The surface this binder covers is mostly aromatic: a broad patch of phenylalanine, tryptophan and tyrosine side chains on the target's helices, edged by lysines and joined by a glycine-rich loop. The target is a STAS/SEC14 domain-containing protein from *Desulfomonile tiedjei*, and the binder is a 66-residue minibinder made of three helices. Every structure and every effect on binding described here was computed from models, not measured, so each is a prediction.

Target sequence: MIEILDRSEGNILAVRAINKLTEEDYENVLIPKLEALIQTHGSARFLFFMDKDFGGWTSGGFWDYAKFGTKHQNDFDKVAAVGGPKWLEQWMKFKSYFVRAQIKTFPVESLEEAWTWIKS

Starting binder sequence: QEEIDFDALTEEELLRLARELMREEFGDEFEELYNSDINSPYGDFFKQEAIHLAFLIYLRRRRRRQ

Co-folded model of the target and the binder:
Amino acid sequence: MIEILDRSEGNILAVRAINKLTEEDYENVLIPKLEALIQTHGSARFLFFMDKDFGGWTSGGFWDYAKFGTKHQNDFDKVAAVGGPKWLEQWMKFKSYFVRAQIKTFPVESLEEAWTWIKS
Amino acid sequence: QEEIDFDALTEEELLRLARELMREEFGDEFEELYNSDINSPYGDFFKQEAIHLAFLIYLRRRRRRQ
């Protein structure tokens, strides 16, 4: 499940991810909103706040996640991953070799630092 | 080398492929992370991130073969 955060602004989409993200979350919410930001601004920034209960994707949601990321691998400036498990930091470092965006992870208590960074 | 249809692979096949591709790309750094966390209670999220990284490695290599 996905919730749009009120602090979304400009070319920044910020969301709270809860439990598992589905194909419907991508097709009805994430894809149309992010593509509109990319069309309007030339690029997007994405703040991904992982709720305590975030558990990844459903099977269909995962392939939408992976394929959408590939389609737009050069269309993001910054991605902030807030919350989530400790091992995620190293996976994001590995992924940074394959995408144009700057990617940073933040612990949940550093949400304001994430906002300062994604606006900079 | 042959084209891989990730949609046609089972989770076990995807994870085996992911381990191979990441070991080739990142070596010892990957081995430490994978061995410590693959059997953790994080479930599907860790596996999905490993598979996604494998997909990125595969696509980059496929692009280079053109």

In the starting model, the binder's third helix did most of the work. F45 sat among the target's M50, F54, W57, P85 and W87, while E49 formed a salt bridge with the target's K95. From helix 1, F26 pressed against the target's F94, Y97 and F98. Each mutant below was built on the current lead, meaning the best design up to that point.

The first mutant carried one edit, R63Q, near the end of helix 3. Its predicted outcome for engagement of the target was no real change, so the lead stayed as it was. R63 had only grazed the target's Q73, and Q63 did the same. With so little contact to begin with, removing the positive charge probably had little to act on.

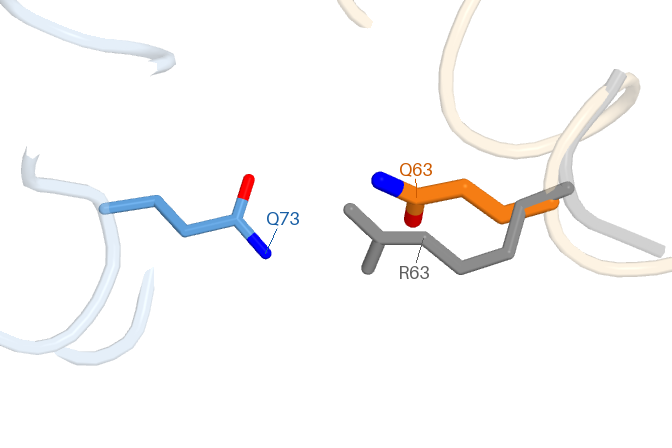
R63Q beside the target's Q73, with the old side chain in gray, the new one in orange and the target's residues in blue. In every panel, a dashed line is a polar contact in that particular model; some don't hold up in repeat predictions, and the text doesn't count them.

Next came A50V, in the middle of helix 3. Predicted target affinity was higher than the current lead's, and the mutant became the new lead. A50 had touched the target's W91, and V50 kept that contact with a larger greasy side chain, which likely suits the tryptophan better. Elsewhere, F30 gained contact with F94 and E49 a hydrogen bond to W91, while D7 lost its salt bridge with K67.

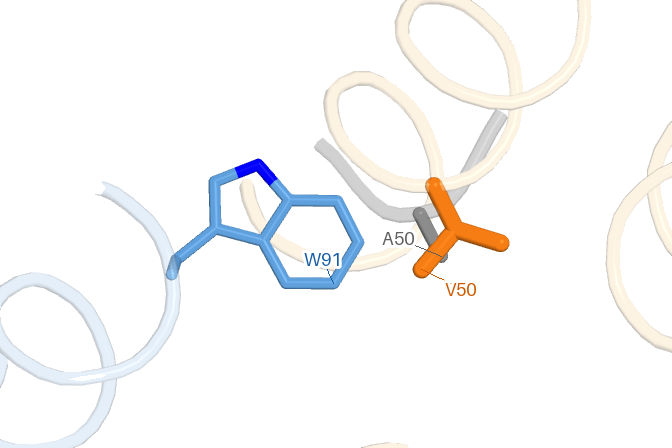
A50V against the target's W91.

L53I changed the shape of a side chain one helical turn from E49. Binding to the target was predicted to stay level, and the lead was kept. Both L53 and I53 touched the target's W91, F94, K95 and F98. Leucine and isoleucine are equally large and equally greasy, which probably explains the tie.

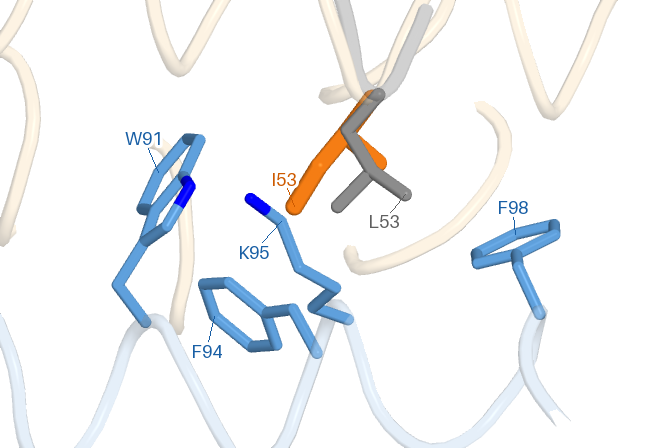
L53I among the target's W91, F94, K95 and F98.

E25F put an aromatic ring on helix 1 in place of a negative charge. The modelled outcome for engagement was no clear change, and the lead stayed put. E25 had rested against the target's F98, and so did F25. E29 picked up a hydrogen bond to Q90, while F55 lost its contact with T70. The contacts do not show why a ring beside F98 brought no gain.

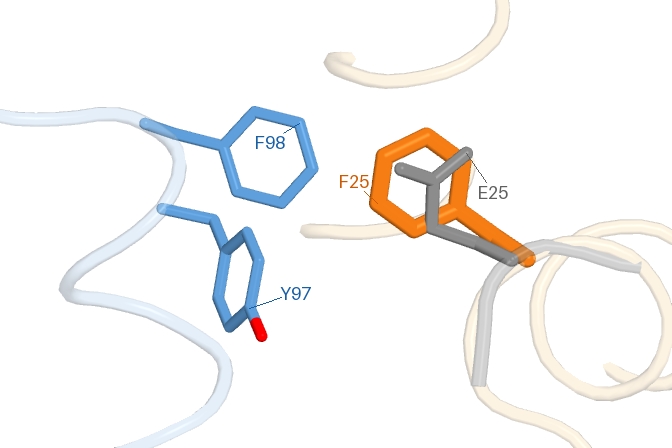
E25F near the target's Y97 and F98.

The next mutant combined four edits, E29S/Y42R/E49K/I51E, in helix 2, the loop after it and helix 3. Its predicted affinity was far lower than the current lead's, so it was dropped. In the lead, E29 touched F94, Y42 touched P85, I51 touched F62, and E49 bridged to K95 and hydrogen-bonded to Y65 and W91. The mutant's model gave no reliable placement for any of the four new side chains. E49K sets a positive charge where a partner for K95 had been, a likely source of repulsion, but the edits cannot be separated.

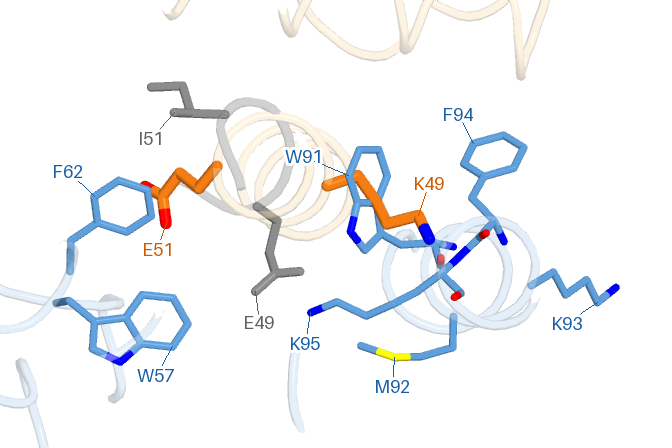
E49K and I51E, laid onto the earlier design's pose, near the target's W57, F62, W91, M92, K93, F94 and K95.

D37E lengthened an acidic side chain on helix 2. Binding was predicted to rise, and this mutant became the new lead. D37 had touched the target's W87, and E37 did too. E29 gained a hydrogen bond to Q90, while D44 lost its salt bridge with K20. With the W87 contact unchanged, the gain is not clearly explained.

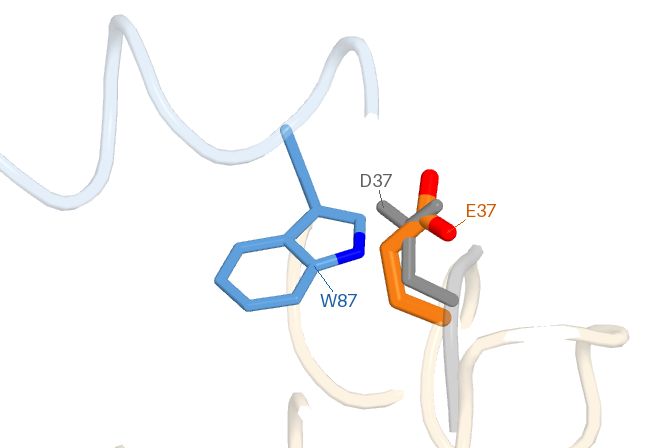
D37E against the target's W87.

E29Y replaced another helix 2 acid, this time with an aromatic. The predicted outcome for engagement was a loss, and the lead remained. E29 had hydrogen-bonded to the target's Q90 and rested against F94; Y29 kept only the F94 contact. Losing the polar link to Q90 may have been part of the cost, even though H52 gained a hydrogen bond to Y65.

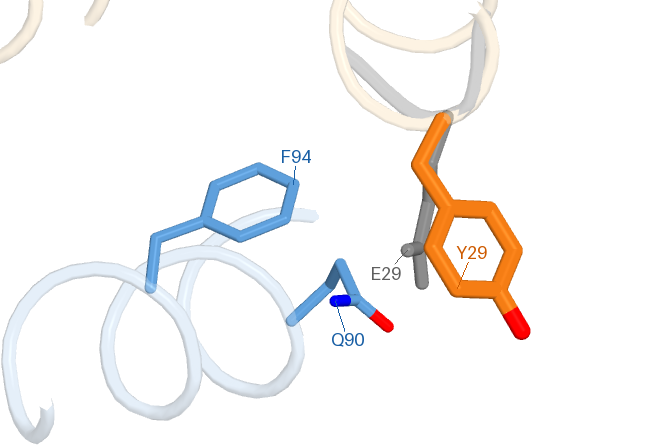
E29Y between the target's Q90 and F94.

D44E made a similar acid-for-acid swap at the start of helix 3. Predicted affinity was similar to the current lead's, which was kept. D44 had been only marginally in reach of the target's K20, and E44 made no lasting contact at all. A side chain so loosely engaged probably had little to lose.

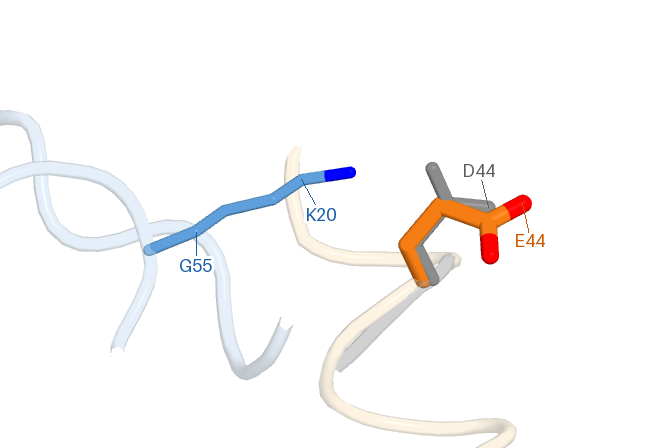
D44E near the target's K20 and G55.

Q48M swapped a polar helix 3 side chain for a greasy one. Binding was predicted to drop, so the lead did not change. Q48's side chain had hydrogen-bonded to the backbone of the target's W57 while touching W57 and F62. M48 kept both contacts and added Y65, but methionine is a poor substitute for glutamine in hydrogen bonding, which likely mattered. D7 regained its salt bridge with K67 here, yet the mutant still fell behind.

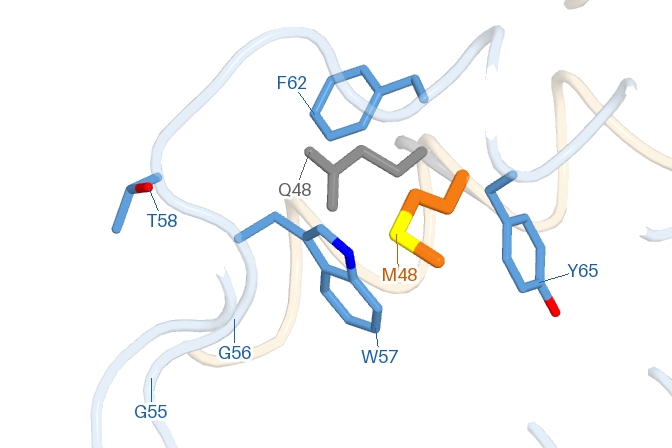
Q48M facing the target's G55, G56, W57, T58, F62 and Y65.

Another four-edit mutant, M22I/E37P/L53A/R60Y, touched all three helices. The modelled outcome for engagement was a large loss, and the lead was retained. I22 held W91 and added F94, but P37 lost W87, and A53 kept W91 and F94 while giving up K95 and F98. Y60 still met F98 without R60's hydrogen bond to the backbone of Y97. Proline also tends to disrupt helices, though no single edit can be blamed.

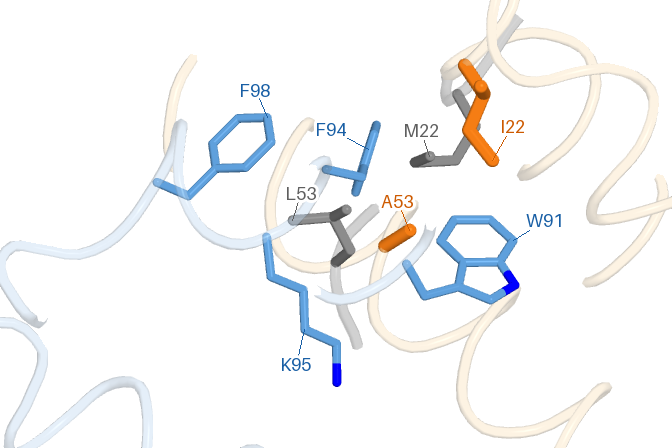
L53A and M22I near the target's W91, F94, K95 and F98.

F30L/D44Q/H52V/R60L made three of its four changes on helix 3. Predicted affinity was lower than the current lead's, and the mutant was set aside. L30 kept F30's contacts with W91 and F94, and Q44 only skimmed G55. H52 had touched F62, Y65 and A66 and hydrogen-bonded to the backbone of A66; V52 kept only F62 and Y65. L60 kept F98 but lost the link to Y97. Reduced polar contact is a plausible shared reason, not a proven one.

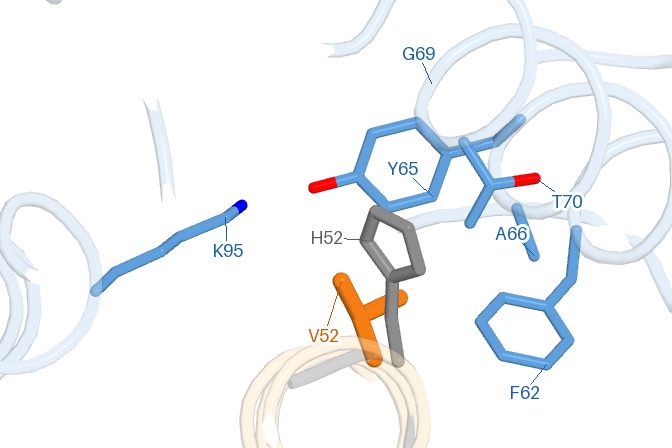
H52V beside the target's F62, Y65, A66, G69, T70 and K95.

F45M altered the most deeply engaged side chain of helix 3. Binding was predicted to stay level, so the lead was unchanged. F45 had touched the target's M50, F54, G56, W57, P85, W87 and L88; M45 kept all but M50 and L88, and Y42 gained contact with W87. Methionine is also large and greasy, so it could probably fill much of the same role.

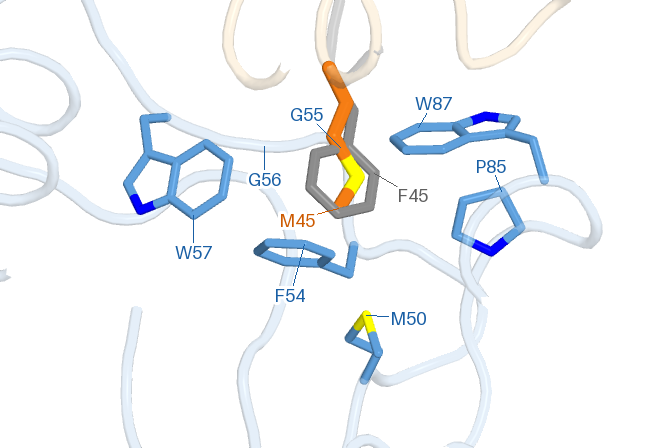
F45M among the target's M50, F54, G55, G56, W57, P85 and W87.

E29I/H52Q/F55H/L56D added polarity to helix 3 and removed a charge from helix 2. The predicted outcome for engagement was a large loss, and the lead stayed. I29 lost the bond to Q90. Q52 gave up F62 and Y65, keeping A66 and adding G69. H55 and D56 each gained a hydrogen bond to T70, and the salt bridge between D7 and K67 returned, but these new polar links evidently did not compensate. Which edit hurt most is unknown.

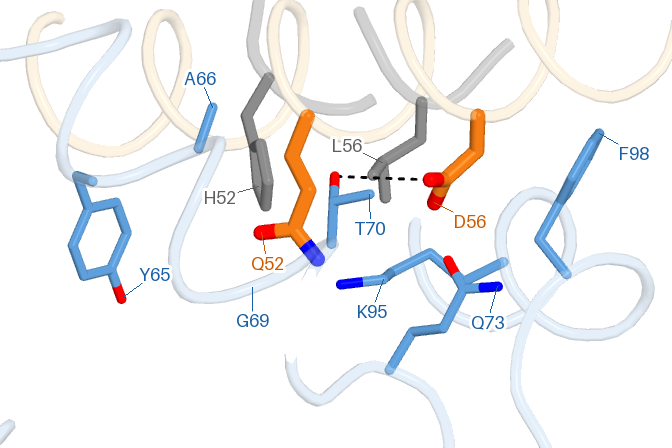
H52Q and L56D near the target's Y65, A66, G69, T70, Q73, K95 and F98.

F26M tested the main aromatic of helix 1 by itself. Predicted affinity was far lower than the current lead's, which was kept. F26 had pressed against the target's F94, Y97 and F98; M26 kept F94 and F98 but lost Y97. E29 also lost its bond to Q90. The loss of an aromatic ring in an aromatic pocket is the likeliest reason.

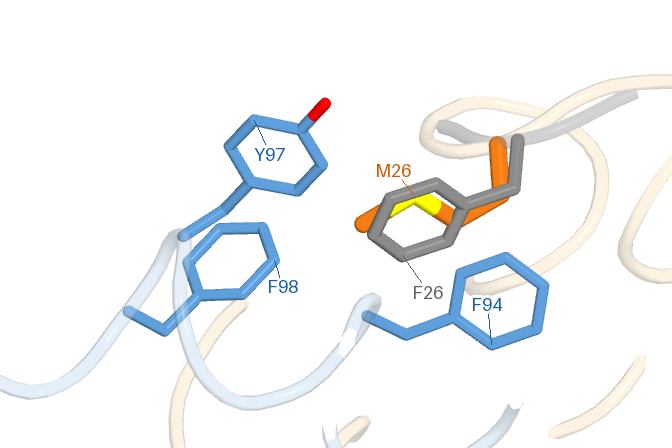
F26M among the target's F94, Y97 and F98.

L14V/F45N/E49R/R63L returned to several positions at once. Binding was predicted to drop steeply, and the mutant was discarded. None of its four new side chains could be placed with confidence. L14 and R63 had made only marginal contact, with W63 and Q73, but F45 and E49 were central to the interface. A polar residue in a greasy site and a positive charge near K95 are both likely problems, though their shares cannot be told apart.

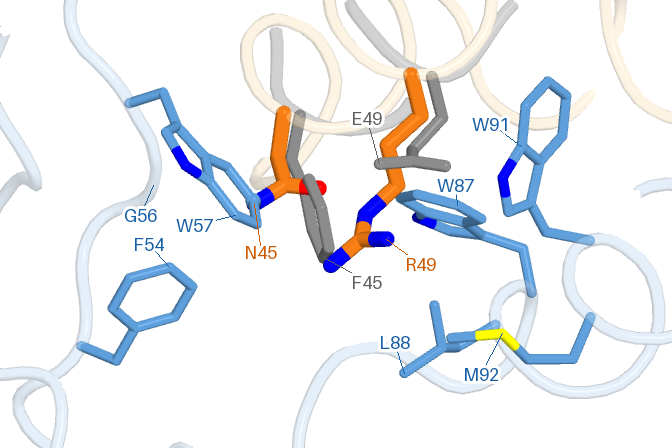
F45N and E49R near the target's F54, G56, W57, W87, L88, W91 and M92.

I57M changed a greasy side chain late in helix 3. The modelled outcome for engagement was a loss, so the lead held. I57 had touched the target's F98, and M57 touched it as well. The listed contacts do not explain the decline.

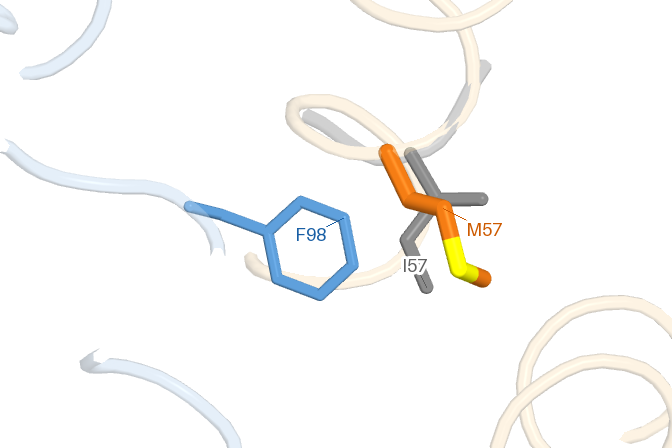
I57M against the target's F98.

R60W put a large aromatic further along the same helix. Predicted affinity was lower than the current lead's, and the edit was not kept. W60 retained R60's contact with F98 but lost the side chain's hydrogen bond to the backbone of Y97. That lost polar link is a plausible cost, despite a new bond between H52 and Y65.

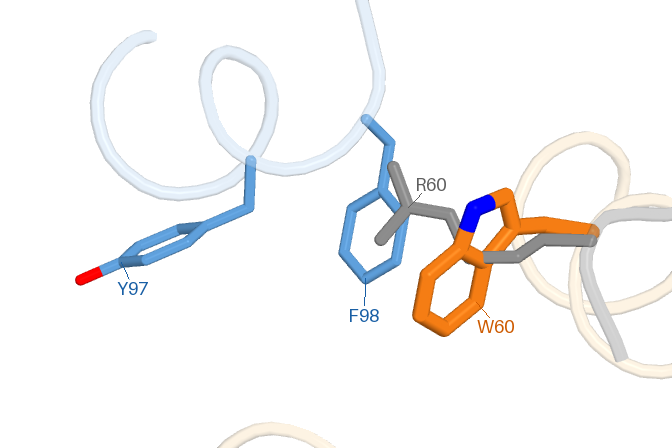
R60W near the target's Y97 and F98.

F26R/E37V/E49D/L53M spread its edits over all three helices. Binding was predicted to drop sharply, leaving the lead in place. R26 kept F94 but lost Y97 and F98. V37 still touched W87, M53 kept all of L53's contacts, and D49 kept its salt bridge with K95 and its bonds to Y65 and W91 while losing W87. A charged arginine suits an aromatic pocket poorly, so F26R is a reasonable suspect, but only that.

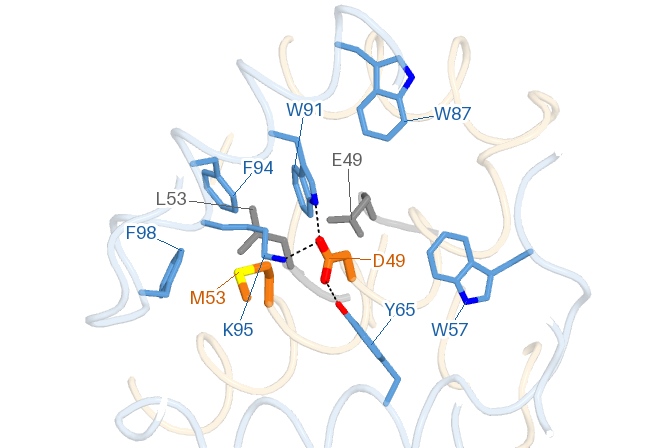
E49D and L53M near the target's W57, Y65, W87, W91, F94, K95 and F98.

D7E/A18S/E37T/H52F joined a loop edit to one in each helix. The predicted outcome for engagement was an improvement, and this mutant became the new lead. F52 kept H52's contacts with F62, Y65 and A66 and added G69 and K95, while losing the bond to A66's backbone. E7 touched W63 and formed a salt bridge with K67. T37 still met W87, and S18, like A18, made no steady contact. The added aromatic surface at 52 may have helped, but the edits were not tested apart.

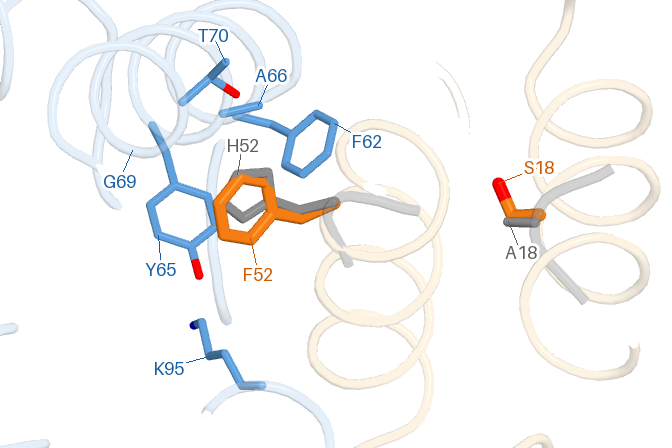
H52F and A18S, with the target's F62, Y65, A66, G69, T70 and K95.

That mutant was the best design overall, and it was predicted to bind far better than the starting one. It differs from the start by D7E, A18S, D37T, A50V and H52F.

Final binder sequence: QEEIDFEALTEEELLRLSRELMREEFGDEFEELYNSTINSPYGDFFKQEVIFLAFLIYLRRRRRRQ

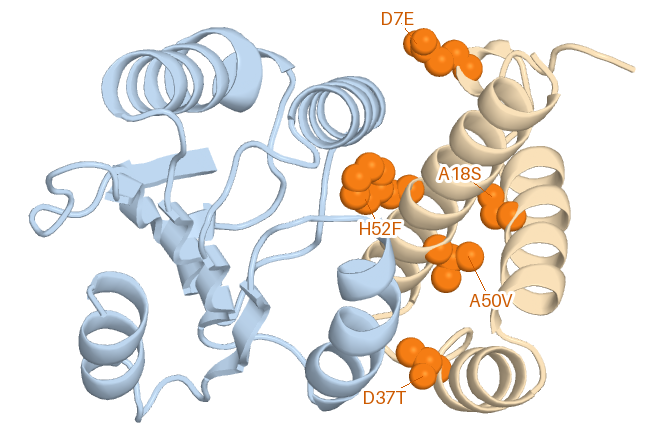
The whole final complex, with the target in pale blue, the binder in pale orange and the side chains that differ from the start as orange spheres.

What does this target want from a binder? The predictions favor large greasy side chains facing its aromatic patch. Position 26 is the clearest case: phenylalanine meets F94, Y97 and F98, and methionine alone was costly. Position 45 needs bulk and grease, with phenylalanine and methionine about equal. Valine is favored over alanine at 50, against W91. Leucine and isoleucine both serve at 53, and isoleucine is preferred to methionine at 57. Phenylalanine at 52 looks promising, though it arrived with other edits.

A few polar side chains also seem to earn their place. Glutamine at 48 reaches the backbone of W57, and replacing it with methionine was predicted to hurt. Glutamate at 49 pairs with K95, and every mutant that changed it did far worse, always alongside other edits. Glutamate at 29 and arginine at 60 were each better than the single aromatic tried there, although the final model shows neither E29's bond to Q90 nor R60's to Y97. Position 37, by W87, is more tolerant: glutamate improved on aspartate, and threonine appeared in the best design.

The predictions advise against positive charge near K95, and against trading a working hydrogen bond for grease alone. They also suggest spending little effort on residues that only graze the target, such as 44 and 63, where single edits changed almost nothing. Finally, a regained salt bridge to K67 is no guarantee: it appeared in weaker mutants as well as in the best one.